# Editing a nanobody against a Luteibacter DUF4279 protein

The target was a DUF4279 domain-containing protein from Luteibacter, possibly a single domain of it. All structures and binding outcomes here were predicted by computer, not measured.

Target sequence: MTISVSLRIFSQDLTAADIVASLNLTPTRQWTKGEIRTAPSGRVLDGVWENTYVTFRLMDGQRIGLADALSSCVRQLDHLASVLDKLRQRGAKTELFVGWFLDKDGGDALPSDLLVALSNLGLDLSLDVYTADTHSKAHP

Starting nanobody: QVQLQESGGGLVQAGGSLRLSCAASGSDDEDDAMGWYRQAPGKQREFVAISHMTITFEAGSVKGRFTISRDNAKNTVYLQMNSLEPEDTAVYYCNVKVGHDGYWGQGTQVTVSA

Co-folded model of the target and the binder:
Amino acid sequence: MTISVSLRIFSQDLTAADIVASLNLTPTRQWTKGEIRTAPSGRVLDGVWENTYVTFRLMDGQRIGLADALSSCVRQLDHLASVLDKLRQRGAKTELFVGWFLDKDGGDALPSDLLVALSNLGLDLSLDVYTADTHSKAHP
Amino acid sequence: QVQLQESGGGLVQAGGSLRLSCAASGSDDEDDAMGWYRQAPGKQREFVAISHMTITFEAGSVKGRFTISRDNAKNTVYLQMNSLEPEDTAVYYCNVKVGHDGYWGQGTQVTVSA
């Protein structure tokens, strides 16, 4: 199985610059609510961003299980627990966004101490799961 | 607010190749998942391929024949389809996931004749 993980932060009240400065991490993508929307190419799009958004890449394409990937991310973010809490006190939503790529049907167990660690960081878990072998026509 | 423009479908003989393109406008993050699904007549829509960050991932039924690639500067995803078979005949849909929401293109027809 292959895993990708990003830290994502959403806000109605903060700027992307405030969030980035607070975390002192290098963002992959950011925008502030009310700015004119642009594509990554710089092309102007219709309307304005309706929320502030910042994303930070933590793990990209690791051949690892979900529990081990999340444990690694928790260790990476442990020193930022207070900063993340302050951002949430100001109304931010904080999450880990996970891409989970399975060569065949399967799963992973998330130990309870890992779940506690995620909760202590205040991180929601957003999962996108893809499987190569799922078929609609035949049942095992 | 995300608009998807698909192209590259058509009629091809078995063993032939096609390249599908999907340009996204309003996609917000190069880490957004972009990919392809297909639906043959009378069947459910099925996963074909996805690009997410540096990961490319293809369904087992097309692995080795189809290759997904992505040009982040153009916010465009491509599906190179080689060694096409009649069972690949379907409407191919582009999909982009932005945050927790998914967006679909209108579909492009691919028809593979024997």
């Amino acid at each position: 199985m292959t895993i990708s993980v990003s830290l994502r932060i959403f806000s109605q009240d903060l700027t992307a610059a405030d969030i980035v400065a607070s975390l002192n991490l290098t963002p992959t993508r950011q925008w502030t609510k009310g700015e004119i929307r642009t594509a990554p190419s710089g092309r102007v799009l219709d309307g304005v961003w309706e929320n502030t958004y910042v994303t930070f890449r933590l793990m990209d394409g690791q051949r690892i299980g979900l529990a081990d990937a999340l444990s690694s991310c928790v260790r990476q973010l442990d020193h930022l627990a207070s900063v993340l809490d302050k951002l949430r006190q100001r109304g931010a939503k904080t999450e880990l966004f996970v891409g989970w790529f399975l060569d065949k049907d399967g799963g992973d167990a998330l130990p309870s101490d890992l779940l506690v660690a995620l909760s202590n960081l205040g991180l929601d878990l957003s999962l996108d799961v893809y499987t190569a072998d799922t078929h609609s026509k035949a049942h095992p | 607010q995300v608009q998807l423009q698909e192209s590259g479908g058509g009629l091809v003989q078995a063993g032939g190749s096609l390249r599908l393109s999907c340009a996204a406008s309003g996609s917000d993050d190069e880490d957004d998942a972009m990919g392809w699904y297909r639906q043959a007549p009378g069947k459910q829509r099925e996963f074909v391929a996805i690009s997410h960050m540096t990961i490319t991932f293809e369904a087992g039924s097309v692995k080795g024949r189809f290759t997904i690639s992505r040009d982040n500067a153009k916010n465009t995803v491509y599906l190179q389809m080689n060694s096409l078979e009649p069972e690949d005949t379907a409407v191919y849909y582009c999909n982009v996931k932005v945050g927790h929401d998914g967006y679909w293109g209108q579909g492009t027809q691919v028809t593979v004749s024997a």

Residues are numbered sequentially along each chain, not by an antibody scheme.

The starting design lay across the target's strands and neighboring loops. In its acidic CDR1, Asp28 formed a salt bridge with target Arg37, while Glu30 and Asp31 paired with target Arg57. In CDR2, Ile50, His52, Ile55 and Phe57 gathered around target Phe101, and Met53 and Thr54 met target Asp60. From CDR3, Lys97 and His100 hydrogen-bonded to target Tyr130 and Glu95, respectively.

Each variant was compared with its parent, the best design up to that point.

## 1. Phe57→Trp

Phe57→Trp, in CDR2, underperformed in silico. Phenylalanine had packed against target Phe101, Leu102, Tyr130, Thr131 and Ala132. Tryptophan kept Phe101 and Leu102 and reached Asp103 but lost the rest, suggesting that its larger ring fitted this patch less well. The edit was dropped.

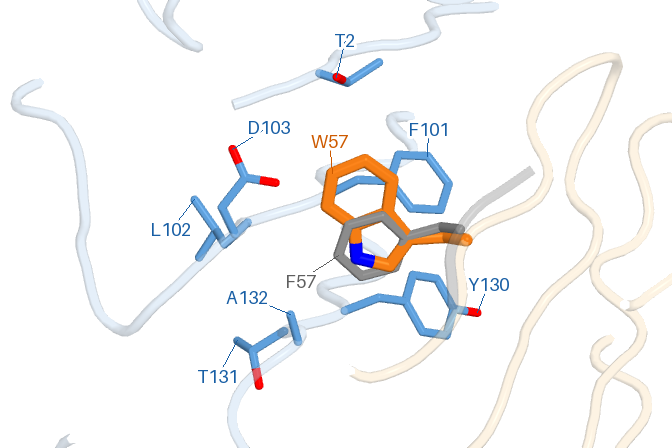
Phe57→Trp near target Phe101, Asp103 and Tyr130, with the old side chain in gray, the new in orange and target residues in blue. Only one of the repeated predictions is pictured each time, with dashes for its possible hydrogen bonds; the text goes by what most predictions agree on, which may be fewer bonds.

## 2. Ile55→Tyr and Phe57→Leu

The CDR2 pair Ile55→Tyr and Phe57→Leu came out behind in the prediction and was discarded. Tyrosine kept isoleucine's contacts with target Thr2, Gly61 and Phe101, but leucine let go of target Leu102 and Thr131. Binder Phe47 also left target Tyr130, and binder His52 lost its hydrogen bond to target Ser4. A new salt bridge from binder Asp29 to target Arg8 apparently did not compensate. Neither edit can be blamed alone.

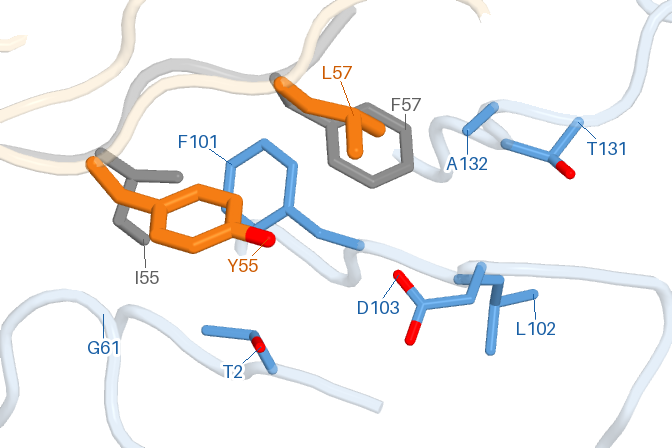
Ile55→Tyr and Phe57→Leu with target Thr2, Phe101, Leu102 and Thr131.

## 3. Asp28→His

In CDR1, Asp28→His left the prediction about level and was not kept. Aspartate had paired with target Arg37, packed on Trp31 and Trp49, and hydrogen-bonded through its backbone to Arg29. Histidine only grazed target Arg29 and Pro40. Binder Ser27 settled against target Trp49 and binder Met53 against target Ser6, perhaps offsetting the loss.

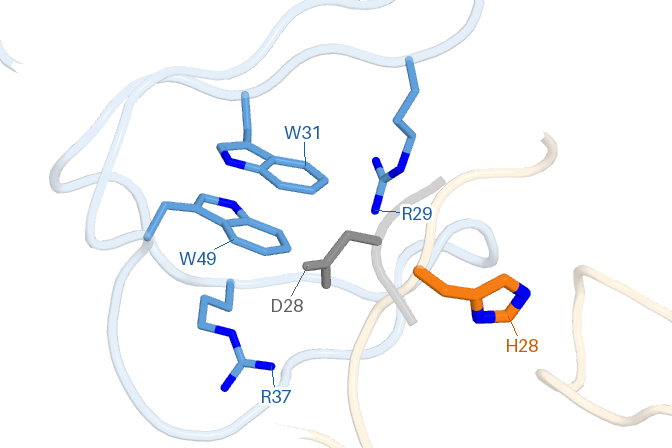
Asp28→His beside target Arg29, Trp31, Arg37 and Trp49.

## 4. Ser27→Asp

Ser27→Asp outperformed the parent in silico and was carried forward. Serine had only brushed target Pro40. Aspartate took up the contacts first seen for its neighbor Asp28: the salt bridge to target Arg37, packing on Trp31 and Trp49, and the backbone hydrogen bond to Arg29. Binder Asp29 also gained a salt bridge to target Arg29, and binder Asp31 reached target Thr28. The added negative charge probably helped CDR1 settle among these arginines.

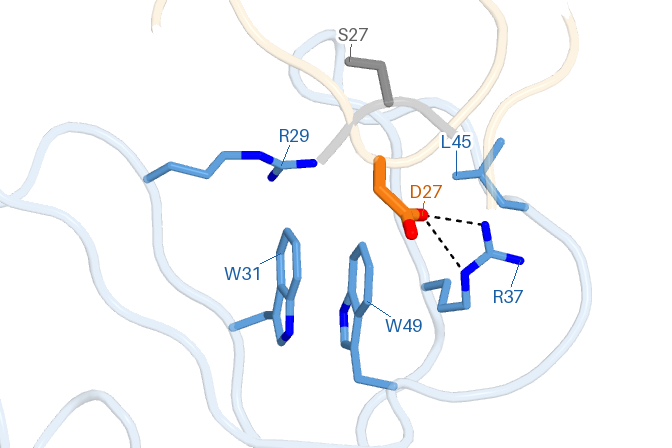
Ser27→Asp with target Arg29, Trp31, Arg37 and Trp49.

## 5. Ile55→Val

Ile55→Val was computed to be roughly neutral, so the parent stayed. The shorter side chain still packed on target Thr2 and Phe101 but no longer reached Gly61. Binder Asp31 lost target Thr28, and binder His52 its hydrogen bond to target Ser4. Isoleucine's extra carbon seemed dispensable.

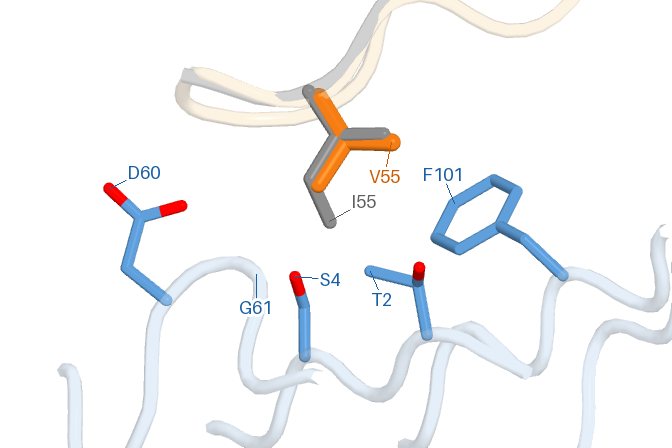
Ile55→Val near target Thr2, Gly61 and Phe101.

## 6. Gly99→Gln

With Gly99→Gln in CDR3, the design came out ahead in the prediction and became the parent. Glycine had offered a backbone hydrogen bond to target Arg8, whereas glutamine packed against target Phe10 and Tyr53. Covering these aromatic rings plausibly outweighed losing that bond, along with the links from binder Asp27, Asp31 and Asp32 to target Trp31, Thr28 and Arg8, respectively.

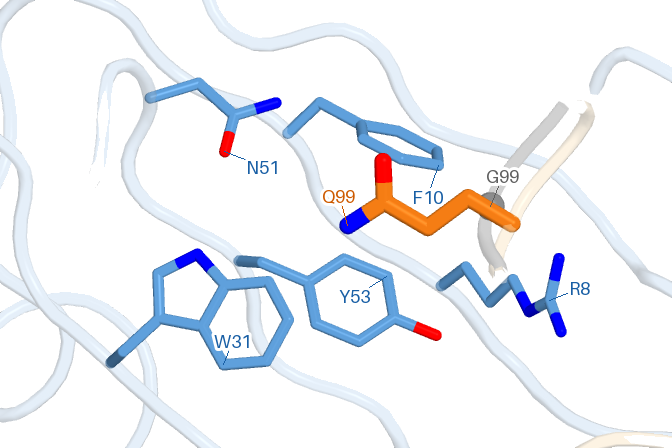
Gly99→Gln with target Arg8, Phe10 and Tyr53.

## 7. Lys97→Pro

Lys97→Pro was computed to be strongly unfavorable and was rejected. In this parent, lysine only skimmed target Asp128, and proline scarcely met target Tyr130. The larger changes lay elsewhere: binder His100 lost its hydrogen bond to target Glu95, binder Gln99 left target Tyr53, and binder Asp29 stopped packing on target Arg29. Proline restricts the backbone and lacks an amide hydrogen, so it may have distorted CDR3.

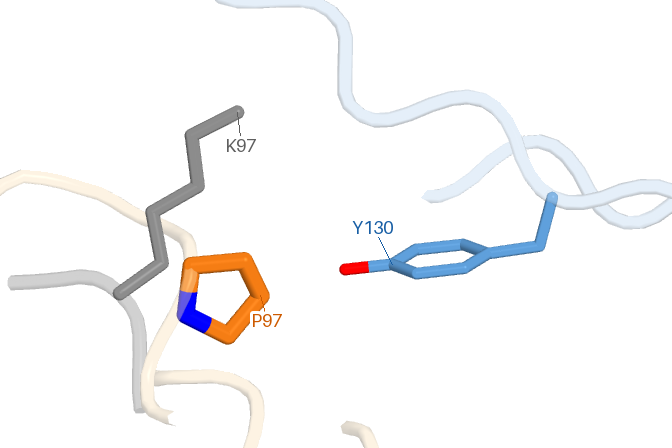
Lys97→Pro near target Tyr130, with the old binder laid onto the new pose.

## 8. Asp28→Trp

Asp28→Trp came out behind in the prediction and was set aside. By now, aspartate here made only glancing contact with target Pro40, and tryptophan did likewise. Binder His52 gained packing on target Phe97. These contacts do not explain the decline.

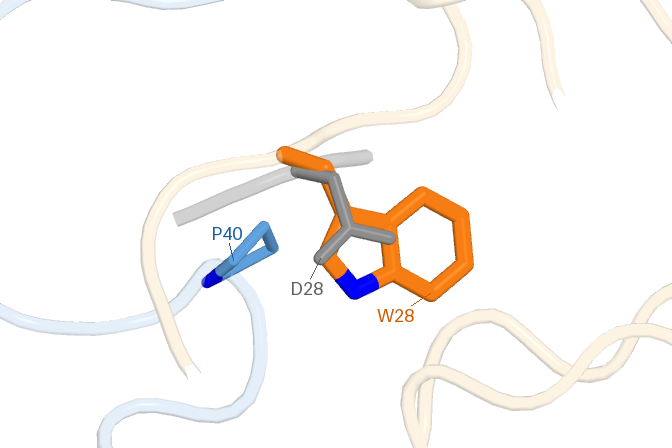
Asp28→Trp beside target Pro40.

## 9. Asp29→Tyr

The variant carrying Asp29→Tyr underperformed in silico, leaving the parent in place. Aspartate had packed on target Arg29 and Pro40 and formed a salt bridge with the arginine, while tyrosine found no stable partner. Losing the charge pair was the likely cost, even though binder Gln99 gained hydrogen bonds to target Arg8 and Asn51.

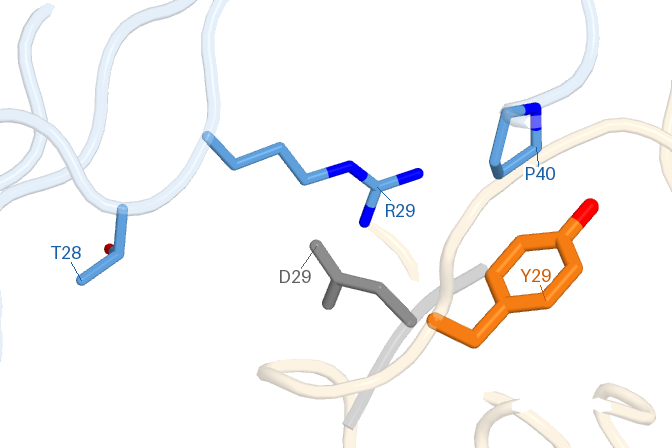
Asp29→Tyr with target Thr28, Arg29 and Pro40.

## 10. Met53→Ile and Ile55→Thr

Together, Met53→Ile and Ile55→Thr came out far behind in the prediction, and neither was kept. At position 53, isoleucine retained target Arg57 and Asp60 but missed Ser4. At 55, threonine retained target Phe101 but lost Thr2 and Gly61. Binder Asp32 regained its salt bridge to target Arg8. Shorter reach at 53 and added polarity at 55 could each have loosened the packing, but their effects cannot be separated.

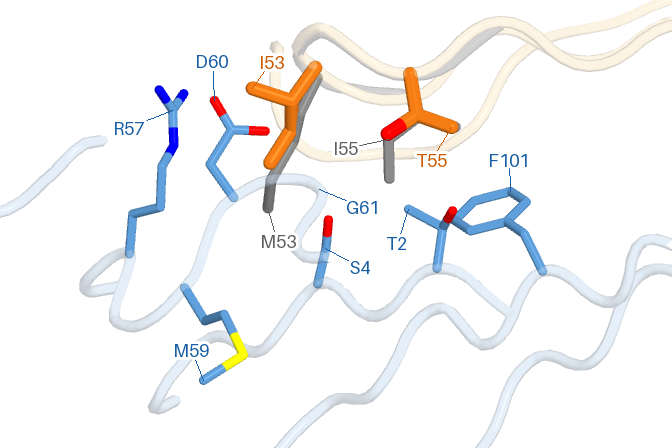
Met53→Ile and Ile55→Thr with target Thr2, Ser4, Arg57, Asp60 and Phe101.

## 11. Thr54→Glu

Thr54→Glu, in CDR2, was computed to be unfavorable and was dropped. Threonine had packed on target Asp60 and hydrogen-bonded to it through both side chain and backbone. Glutamate traded all this for a salt bridge with target Arg57, and binder Met53 lost its packing on both target residues. Repulsion from Asp60 may have displaced the loop.

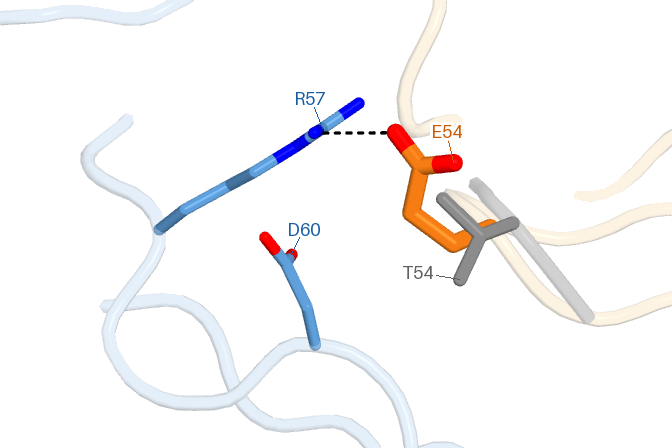
Thr54→Glu near target Arg57 and Asp60.

## 12. His52→Leu and Ile55→Val

Combining His52→Leu with Ile55→Val outperformed the parent in silico, and both edits were carried forward. Histidine had hydrogen-bonded to target Ser4 and packed on Phe101. Leucine gave up the bond and packed on both Phe97 and Phe101. Valine again kept target Thr2 and Phe101 without Gly61, and binder Gln99 gained hydrogen bonds to target Arg8 and Asn51. Since valine alone had been neutral in an earlier parent, the gain probably came from leucine, whose nonpolar side chain suits these rings.

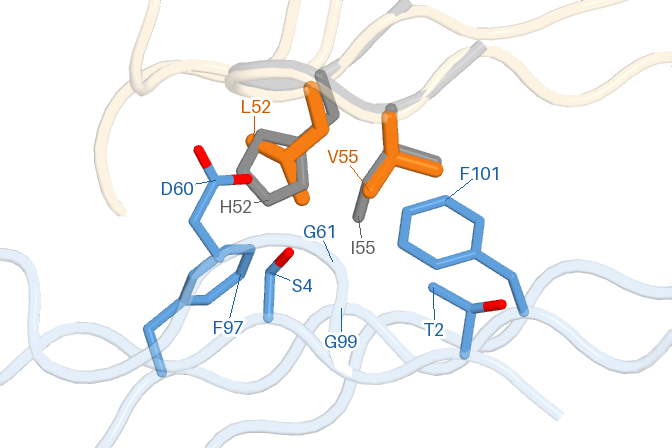
His52→Leu and Ile55→Val with target Thr2, Ser4, Phe97 and Phe101.

## 13. Phe57→Val

Phe57→Val underperformed in silico and was not adopted. Valine still touched target Phe101 and Ala132 but lost Leu102, Tyr130 and Thr131. With tryptophan and leucine also covering less of this patch, phenylalanine's flat, mid-sized ring appeared the closest fit.

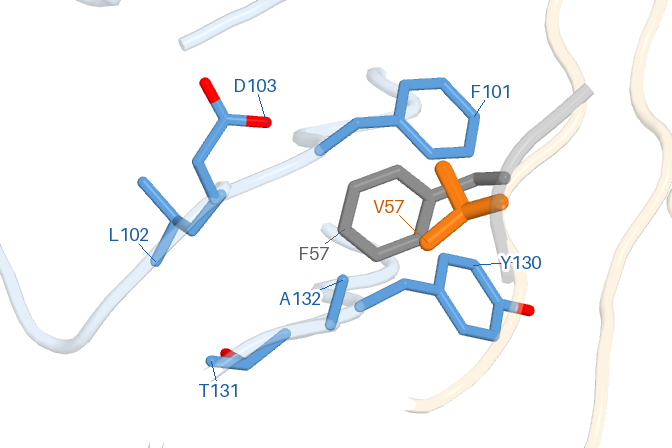
Phe57→Val with target Phe101, Leu102, Tyr130, Thr131 and Ala132.

## 14. Leu52→Trp

The prediction put Leu52→Trp behind the parent, so leucine stayed. Tryptophan kept target Phe97 and Phe101 and added Ser4, Val98 and Gly99. Broader contact alone does not account for the result, though the bulky ring may have crowded the target's strands.

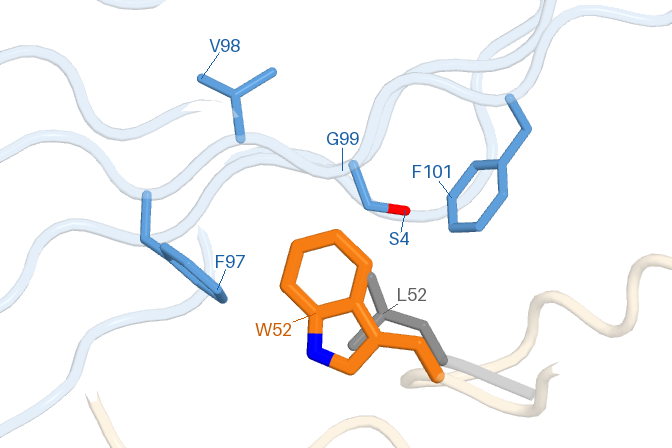
Leu52→Trp against target Ser4, Phe97, Val98, Gly99 and Phe101.

## 15. Leu52→Asn

Leu52→Asn was computed to be highly unfavorable and was discarded. Asparagine hydrogen-bonded to target Ser4 and kept Phe101 but lost Phe97. CDR1 contacts also shifted, gaining hydrogen bonds to target Arg29, Arg43 and Tyr53, while binder Asp31 lost target Thr28 and Arg57. Because asparagine is close to leucine in size, its polarity was the likelier problem.

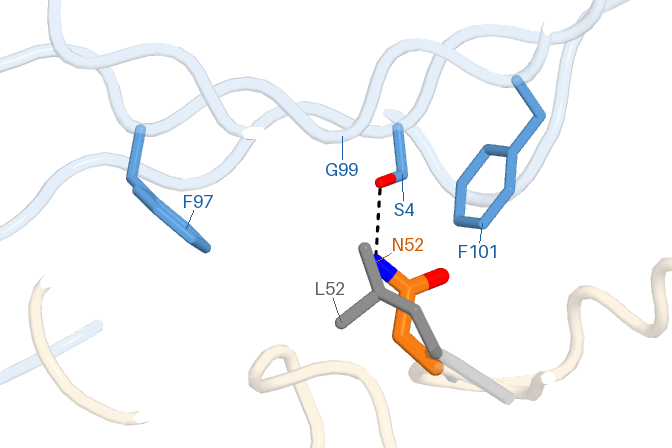
Leu52→Asn with target Ser4, Phe97 and Phe101.

## The final design and what the target wants

The best design was variant 12, carrying Ser27→Asp, His52→Leu, Ile55→Val and Gly99→Gln. It came out far ahead of the start in the prediction, with a confidently modelled interface.

Final nanobody: QVQLQESGGGLVQAGGSLRLSCAASGDDDEDDAMGWYRQAPGKQREFVAISLMTVTFEAGSVKGRFTISRDNAKNTVYLQMNSLEPEDTAVYYCNVKVQHDGYWGQGTQVTVSA

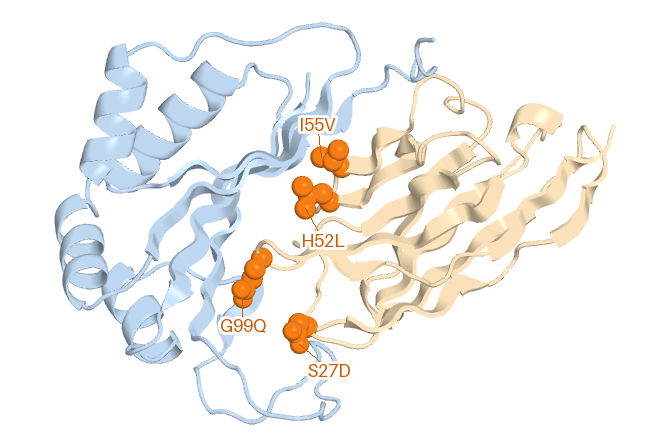
The whole final complex, with the target in pale blue, the binder in pale orange and side chains that differ from the start as orange spheres.

The predictions favored well-fitted nonpolar side chains around target Phe97, Phe101 and Tyr130: leucine at binder position 52, valine or isoleucine at 55, and phenylalanine at 57. Binder Phe47 and Ile50 completed this cluster but were never varied. Beside it, binder Met53 packed on target Ser4, Arg57 and Asp60, and the small, uncharged Thr54 hydrogen-bonded to Asp60.

Facing the target's arginines, the predictions favored acidic residues. Binder Asp27 paired with target Arg37 and binder Asp29 with target Arg29, while the unedited Glu30 and Asp31 met target Arg57. In CDR3, glutamine at 99 was preferred to glycine for the surface at target Phe10 and Tyr53, flanked by binder Lys97 and His100 hydrogen-bonding to target Tyr130 and Glu95.

The predictions argued against tryptophan at binder positions 28, 52 and 57, valine at 57, tyrosine at 29 and glutamate at 54, and most strongly against asparagine at 52, proline at 97, and isoleucine at 53 combined with threonine at 55. Overall, they favored matching each patch in size and polarity over simply adding bulk or polar bonds.